Interviewer: The target is the ribonuclease P protein component from Synechococcales: MVLPASMRLRGHRCFDHLHRRGKRYYGTWMVLRKAPSNAKLLRRDIHGLLTQTQPHSCRIAVVISGKVHKRAVVRNRLRRLLHDHLRLRFEARSTHSDVWLLISLRPGADADEANLLEECDRLLEEAGLQP

The starting nanobody, numbered sequentially along its chain, is: EVQLVESGGGLVQPGRSLTLSCAASGFTFPPIRMGWYRQAPGKQRELVAAIVEEYINEADSVKGRFTISRDNAKNSIYLQMNSLRPEDTALYYCAINVRLPGSGYGGPGYRYWGQGTQVTVSS

A model of the two together, with the target as the first chain:
């Protein structure tokens, strides 16, 4: 399963914002960045309206560079694993719709998928993002 | 077994300082994560500061006022709390994450919590 479109953080302006202004939470295998949502950075249609409206949960992006693993099939498996985990955690009646998340995996993150998800939950807890 | 003993809490006036200590024992490998968390009445437990390798995670509310440090030779971590405010009143917990013997790299790390030490900041 994948993140629904309403939960996806998309666009280089949003990613740049998280990289520059996001509060960082460091883990062994990932860095979690958190920021308040900023509607000025979201994509708009030809009428100036947001293409995504009324999210019921936070918007999330997972970034996995070639430094984590050279094979795209492995990176895509890790991305799907994290997306499924995050969807199940936040899809219900979450109160975090005003928050954007960027998760960047670090080298070594492919070693143990169960520990990766445990660390993800721990960083979310430290960031105040309990379901 | 793994034990964490916090100390250094107490009642202090606003603007004063305290140092919290946490003595950790009962593990073979060095902890991979060590930190301080706090819980005020009616609130969820929150991060204060944690050491992860060479990085520090810290709450914005304590930035510039609190400093986390460790002494690996004594298996201890410390929280220096300066310029204390009434909103810092909470039960402060030490927590660590430890890899078990034989689990190898990437094996399950376990989180262990201390019993907590009370910090009360009141006029």
């Amino acid at each position: 399963m994948v993140l629904p479109a309403s939960m996806r953080l998309r666009g280089h302006r949003c990613f740049d914002h998280l990289h520059r202004r996001g509060k960082r939470y460091y883990g062994t295998w990932m860095v979690l960045r958190k920021a308040p949502s900023n509607a000025k950075l979201l994509r708009r249609d030809i009428h100036g309206l947001l293409t995504q409206t009324q999210p019921h949960s936070c918007r999330i992006a997972v970034v996995i560079s070639g430094k984590v693993h050279k094979r795209a099939v492995v990176r895509n498996r890790l991305r799907r694993l994290l997306h499924d985990h995050l969807r199940l955690r936040f899809e219900a009646r979450s109160t975090h719709s005003d928050v954007w998340l960027l998760i960047s995996l670090r080298p070594g993150a492919d070693a143990d998928e169960a520990n990766l998800l445990e660390e993800c939950d721990r960083l979310l807890e430290e960031a105040g993002l309990q379901p | 077994e793994v034990q964490l003993v916090e100390s250094g809490g107490g009642l202090v006036q606003p603007g004063r300082s305290l140092t919290l200590s946490c003595a950790a024992s009962g593990f073979t490998f060095p902890p991979i994560r060590m930190g301080w968390y706090r819980q005020a009445p009616g609130k969820q437990r929150e991060l204060v500061a944690a050491i992860v390798e060479e990085y520090i995670n810290e709450a914005d509310s304590v930035k510039g006022r609190f400093t986390i440090s460790r002494d690996n030779a004594k298996n201890s971590i410390y929280l220096q709390m300066n310029s204390l405010r009434p909103e810092d009143t909470a039960l402060y917990y030490c927590a660590i994450n430890v890899r078990l013997p034989g689990s190898g790299y990437g094996g399950p790390g376990y989180r262990y919590w201390g019993q907590g030490t009370q910090v009360t900041v009141s006029s």

All structures and binding effects here are computed, not measured.

The first candidate is Ile56Val in the binder's CDR2, where isoleucine grazes target Tyr26. Is it beneficial, detrimental or neutral?

Designer: Neutral in the prediction, so the baseline stays. Valine makes no lasting contact, while binder Pro108 settles against target Asn115 and Glu119. The isoleucine probably contributes little.

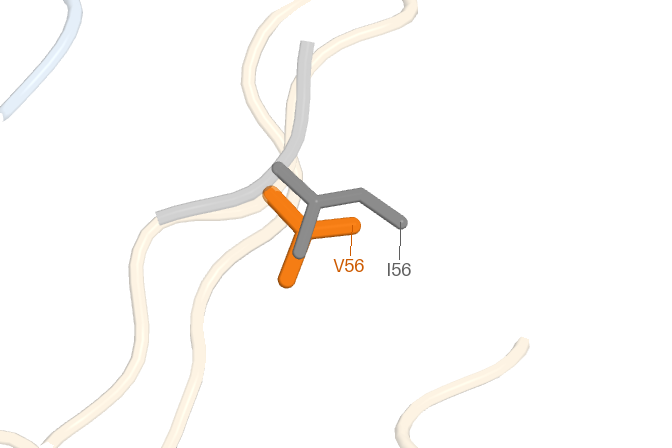
Ile56Val, with the old side chain gray and the new orange; target residues, blue in other close-ups, are too distant to draw. Each close-up shows one of several predicted models, with close polar atoms joined by dashes; the text follows the consensus of the predictions, so the two can differ.

Interviewer: Glu53Tyr replaces a CDR2 glutamate salt-bridged to target Arg106. Does it hurt or help binding?

Designer: It is predicted to hurt. No reliable pose emerges, so poor accommodation of the ring is only a guess.

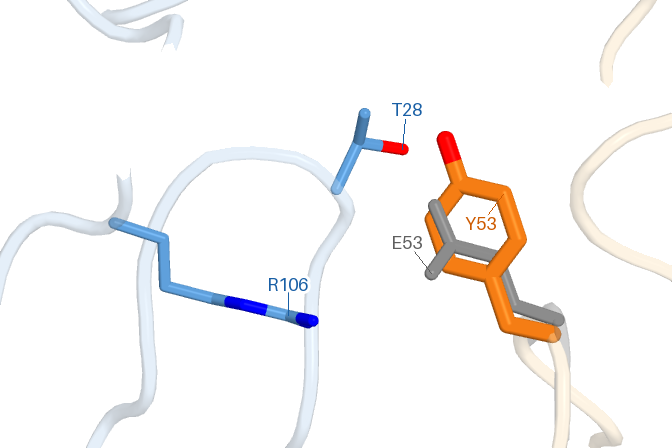
Glu53Tyr with target Thr28 and Arg106.

Interviewer: Ala59 in CDR2 just brushes target Lys23. Would Ala59Tyr mature affinity?

Designer: No, it erodes predicted affinity. The pose is uncertain, though the site may lack room for tyrosine.

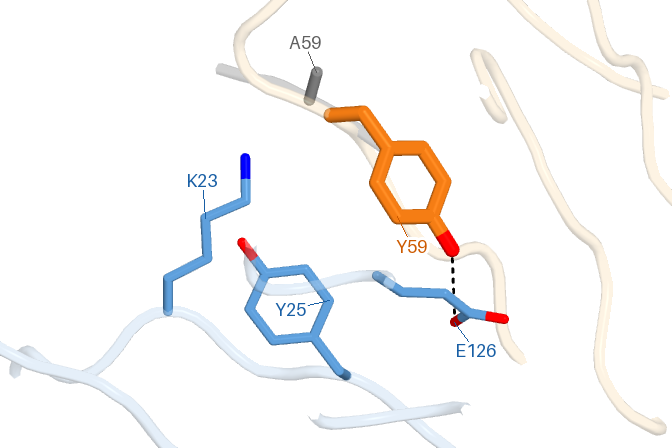
Ala59Tyr with target Lys23, Tyr25 and Glu126.

Interviewer: Gly109 in CDR3 has no stable target contact. How does Gly109Ala fare against the baseline?

Designer: It fares better in the model and becomes the baseline. Alanine lightly touches target Asn115 and Glu118 on a helix. Being less flexible than glycine, it may also steady the loop.

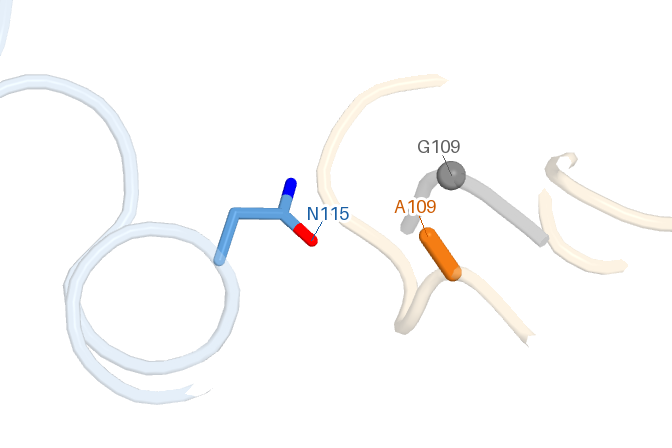
Gly109Ala with target Asn115.

Interviewer: Asn57 in CDR2 lies against target Tyr25 and Tyr26, hydrogen-bonding to the Tyr26 backbone and to Glu126. Which label suits Asn57Tyr?

Designer: Strongly detrimental, by prediction. The candidate cannot be placed with confidence. Asparagine's compact amide links a target strand and helix, which a bulky ring probably cannot reproduce.

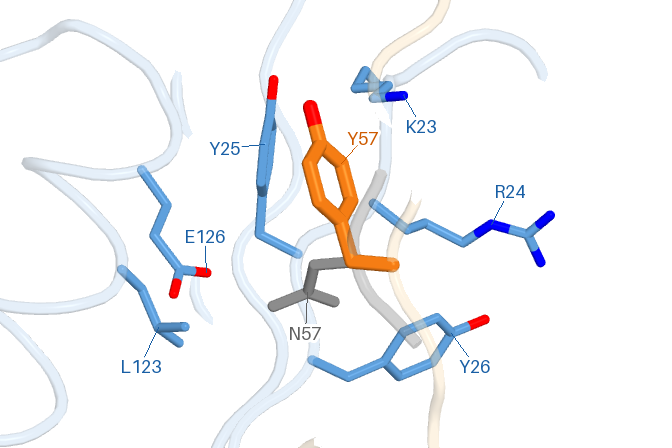
Asn57Tyr laid onto the earlier design's pose, with target residues including Tyr25, Tyr26 and Glu126.

Interviewer: Ala59Gln returns to the binder alanine beside target Lys23. Does it help or hurt?

Designer: It hurts modelled binding, again without a trustworthy pose. Both larger replacements do worse, suggesting a preference for a small residue.

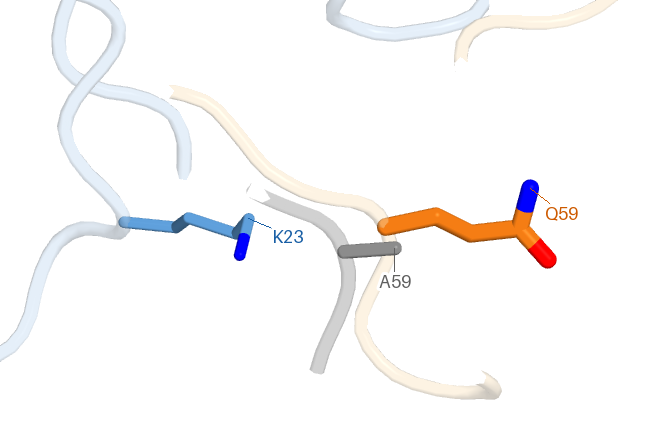
Ala59Gln with target Lys23.

Interviewer: Tyr55 in CDR2 rests against target Tyr26. Is Tyr55Gly an affinity-maturing mutation?

Designer: No, predicted affinity falls sharply, and the binding geometry is unresolved. Glycine removes the aromatic ring and adds backbone freedom, and either could be costly.

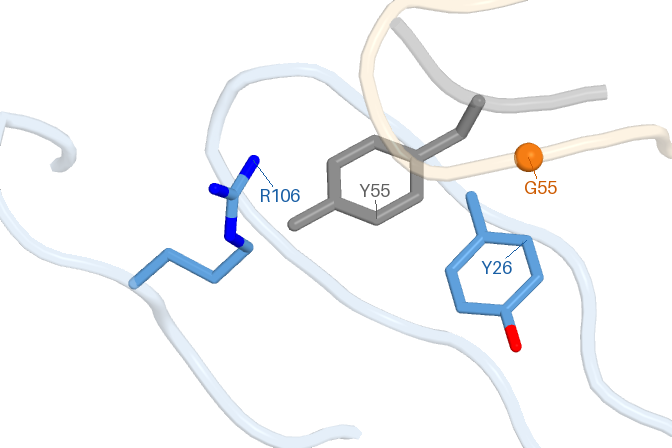
Tyr55Gly with target Tyr26 and Arg106.

Interviewer: Binder Glu53 now touches target Thr28 as well as pairing with Arg106. How does Glu53Gln compare?

Designer: It is predicted to fare better and is carried forward. Glutamine keeps the Thr28 contact and hydrogen-bonds to Arg106, while binder Ile32 gains packing against target Trp29. A negative charge is apparently unnecessary here.

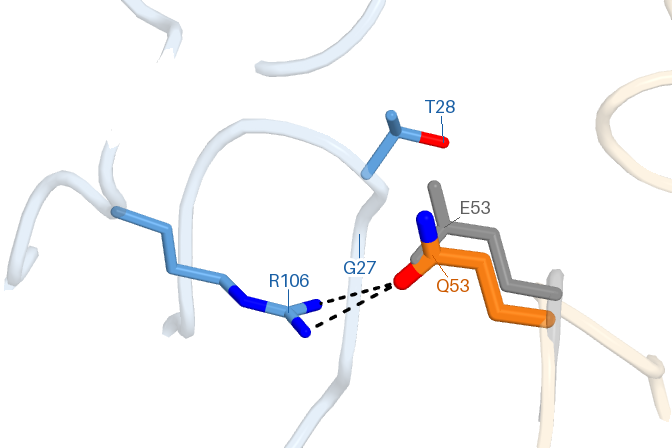
Glu53Gln with target Gly27, Thr28 and Arg106.

Interviewer: Arg33 in CDR1 forms salt bridges with target Glu119 and Glu126. Is Arg33Lys beneficial, detrimental or neutral?

Designer: Detrimental, as computed. Lysine keeps only the Glu126 bridge, and binder Asn97 loses its hydrogen bond to target Glu118. Retaining a positive charge near target Arg122 with less compensation may be the problem.

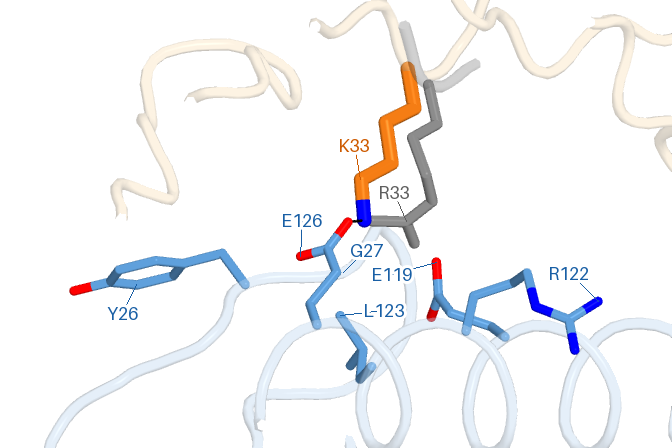
Arg33Lys with target residues including Glu119, Arg122 and Glu126.

Interviewer: Asn97His changes that CDR3 asparagine, bonded to target Glu118 in the baseline. Does it hurt or help?

Designer: It hurts predicted binding badly. Histidine instead packs against target Arg122 and hydrogen-bonds to it. Binder Arg33 loses its Glu119 bridge and sits near Arg122's like charge, while binder Ile32 leaves target Trp29. The larger ring seems to unsettle its surroundings.

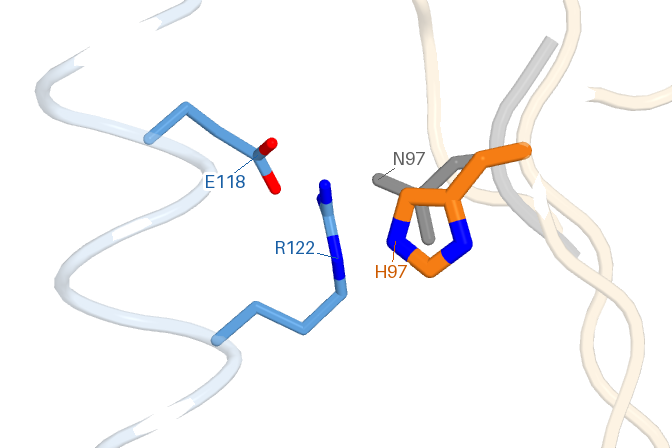
Asn97His with target Glu118 and Arg122.

Interviewer: Pro108 in CDR3 only skims target Asp112 and Asn115. Would Pro108Arg mature affinity?

Designer: Yes, predicted affinity rises, and it joins the baseline. Arginine lies against target Ala114, and the binder's framework Arg45 gains a salt bridge to target Glu125. Arg108 forms no salt bridge itself, so the benefit may come from packing or a shifted fit.

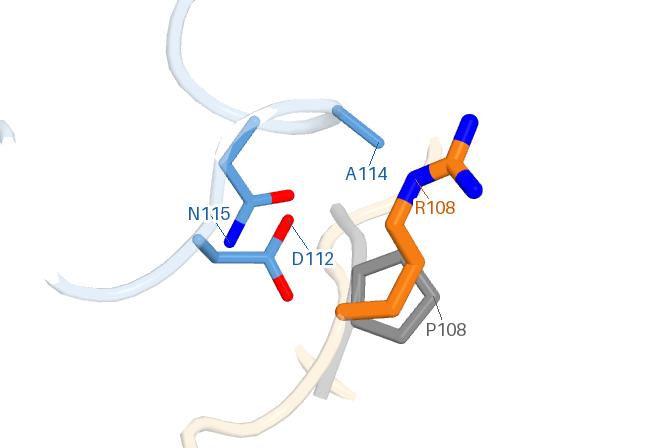
Pro108Arg with target Asp112, Ala114 and Asn115.

Interviewer: Binder Arg33 still pairs with target Glu119 and Glu126. How does Arg33Gln fare?

Designer: Better, the model says, making it the new baseline. Glutamine gives up those bridges and packs against target Arg122, while framework Gln44 meets target Gln130 and hydrogen-bonds to it. Unlike arginine or lysine, a neutral amide can sit by Arg122 without repulsion, which may outweigh the loss.

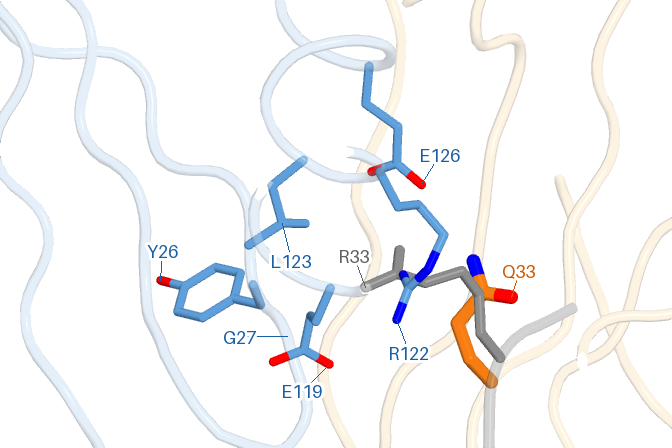
Arg33Gln with target residues including Glu119, Arg122 and Glu126.

Interviewer: Gln53Asn shortens the binder side chain that hydrogen-bonds to target Arg106. Which label applies?

Designer: Neutral by prediction, so glutamine stays. Asparagine holds no persistent contact, suggesting that the hydrogen bond matters little. Glutamine's earlier gain may owe more to removing the charge.

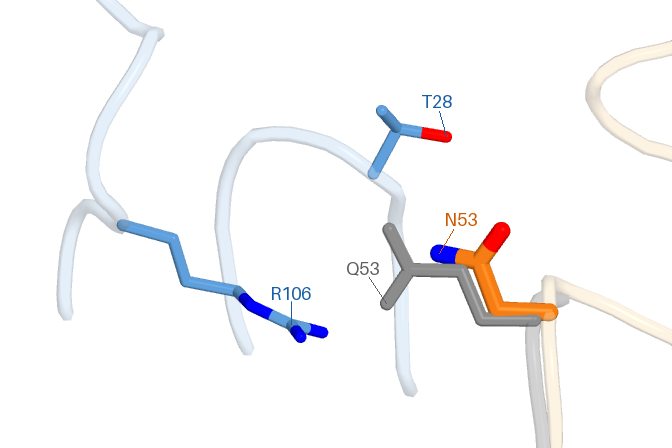
Gln53Asn with target Thr28 and Arg106.

Interviewer: Binder Arg108 now rests on target Ala114 and hydrogen-bonds to Asn115. Does Arg108Glu help or hurt?

Designer: It hurts computed binding. Glutamate scarcely reaches either residue, and binder Tyr37 and Gln44 lose their packing against target Glu126 and Gln130, respectively. The target's nearby Asp112 and Glu118 plausibly repel another acid.

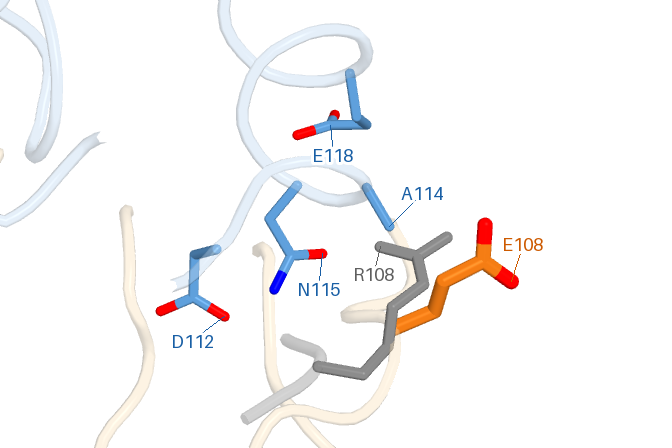
Arg108Glu with target Asp112, Ala114, Asn115 and Glu118.

Interviewer: Arg111 in CDR3 sits near the like charge of target Arg122. Would Arg111Phe count as affinity-maturing?

Designer: No, it erodes predicted affinity. Phenylalanine packs against Arg122, but binder Gln33 loses its own contact there. That trade may be unfavorable, though the contacts do not fully explain the result.

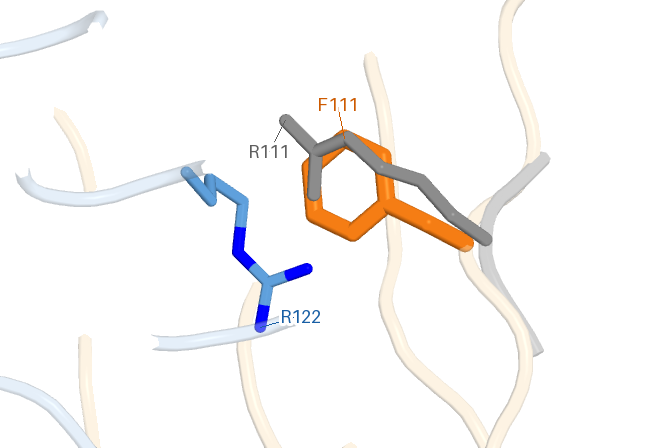
Arg111Phe with target Arg122.

Interviewer: Which candidate ranks best overall?

Designer: The one carrying Arg33Gln/Glu53Gln/Pro108Arg/Gly109Ala, predicted to bind far better than the start and modelled with a confident interface: EVQLVESGGGLVQPGRSLTLSCAASGFTFPPIQMGWYRQAPGKQRELVAAIVQEYINEADSVKGRFTISRDNAKNSIYLQMNSLRPEDTALYYCAINVRLPGSGYGGRAYRYWGQGTQVTVSS

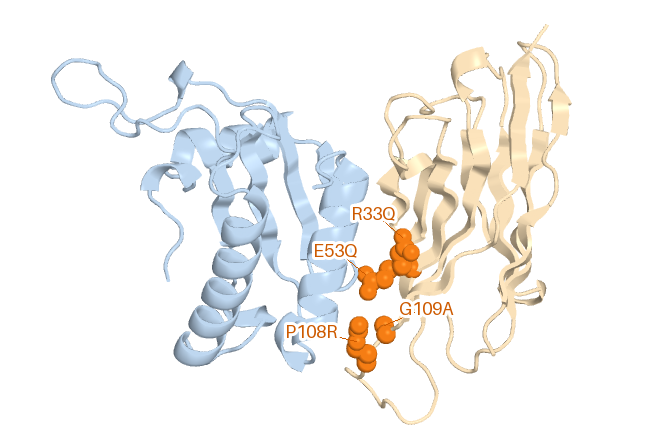
The final complex, with the target pale blue, the binder pale orange and side chains that differ from the start as orange spheres.

Interviewer: What does this target want from a binder?

Designer: The predictions favor an aromatic Tyr55 against target Tyr26, a compact Asn57 linking that strand to target Glu126, and the small amide of Asn97. Replacing these costs the most. The framework also takes part, though no mutation tests it: binder Tyr37 and Leu47 meet target Glu126, while binder Gln44, Arg45 and Asp60 pair with target Gln130, Glu125 and Lys23, respectively.

Around that core, they favor neutral amides at binder positions 33 and 53, even at the expense of salt bridges, with Arg108 and Ala109 beside the target helix bearing Asn115. They disfavor lysine at 33, tyrosine at 53, larger residues at 59, an acid at 108 and phenylalanine in place of Arg111.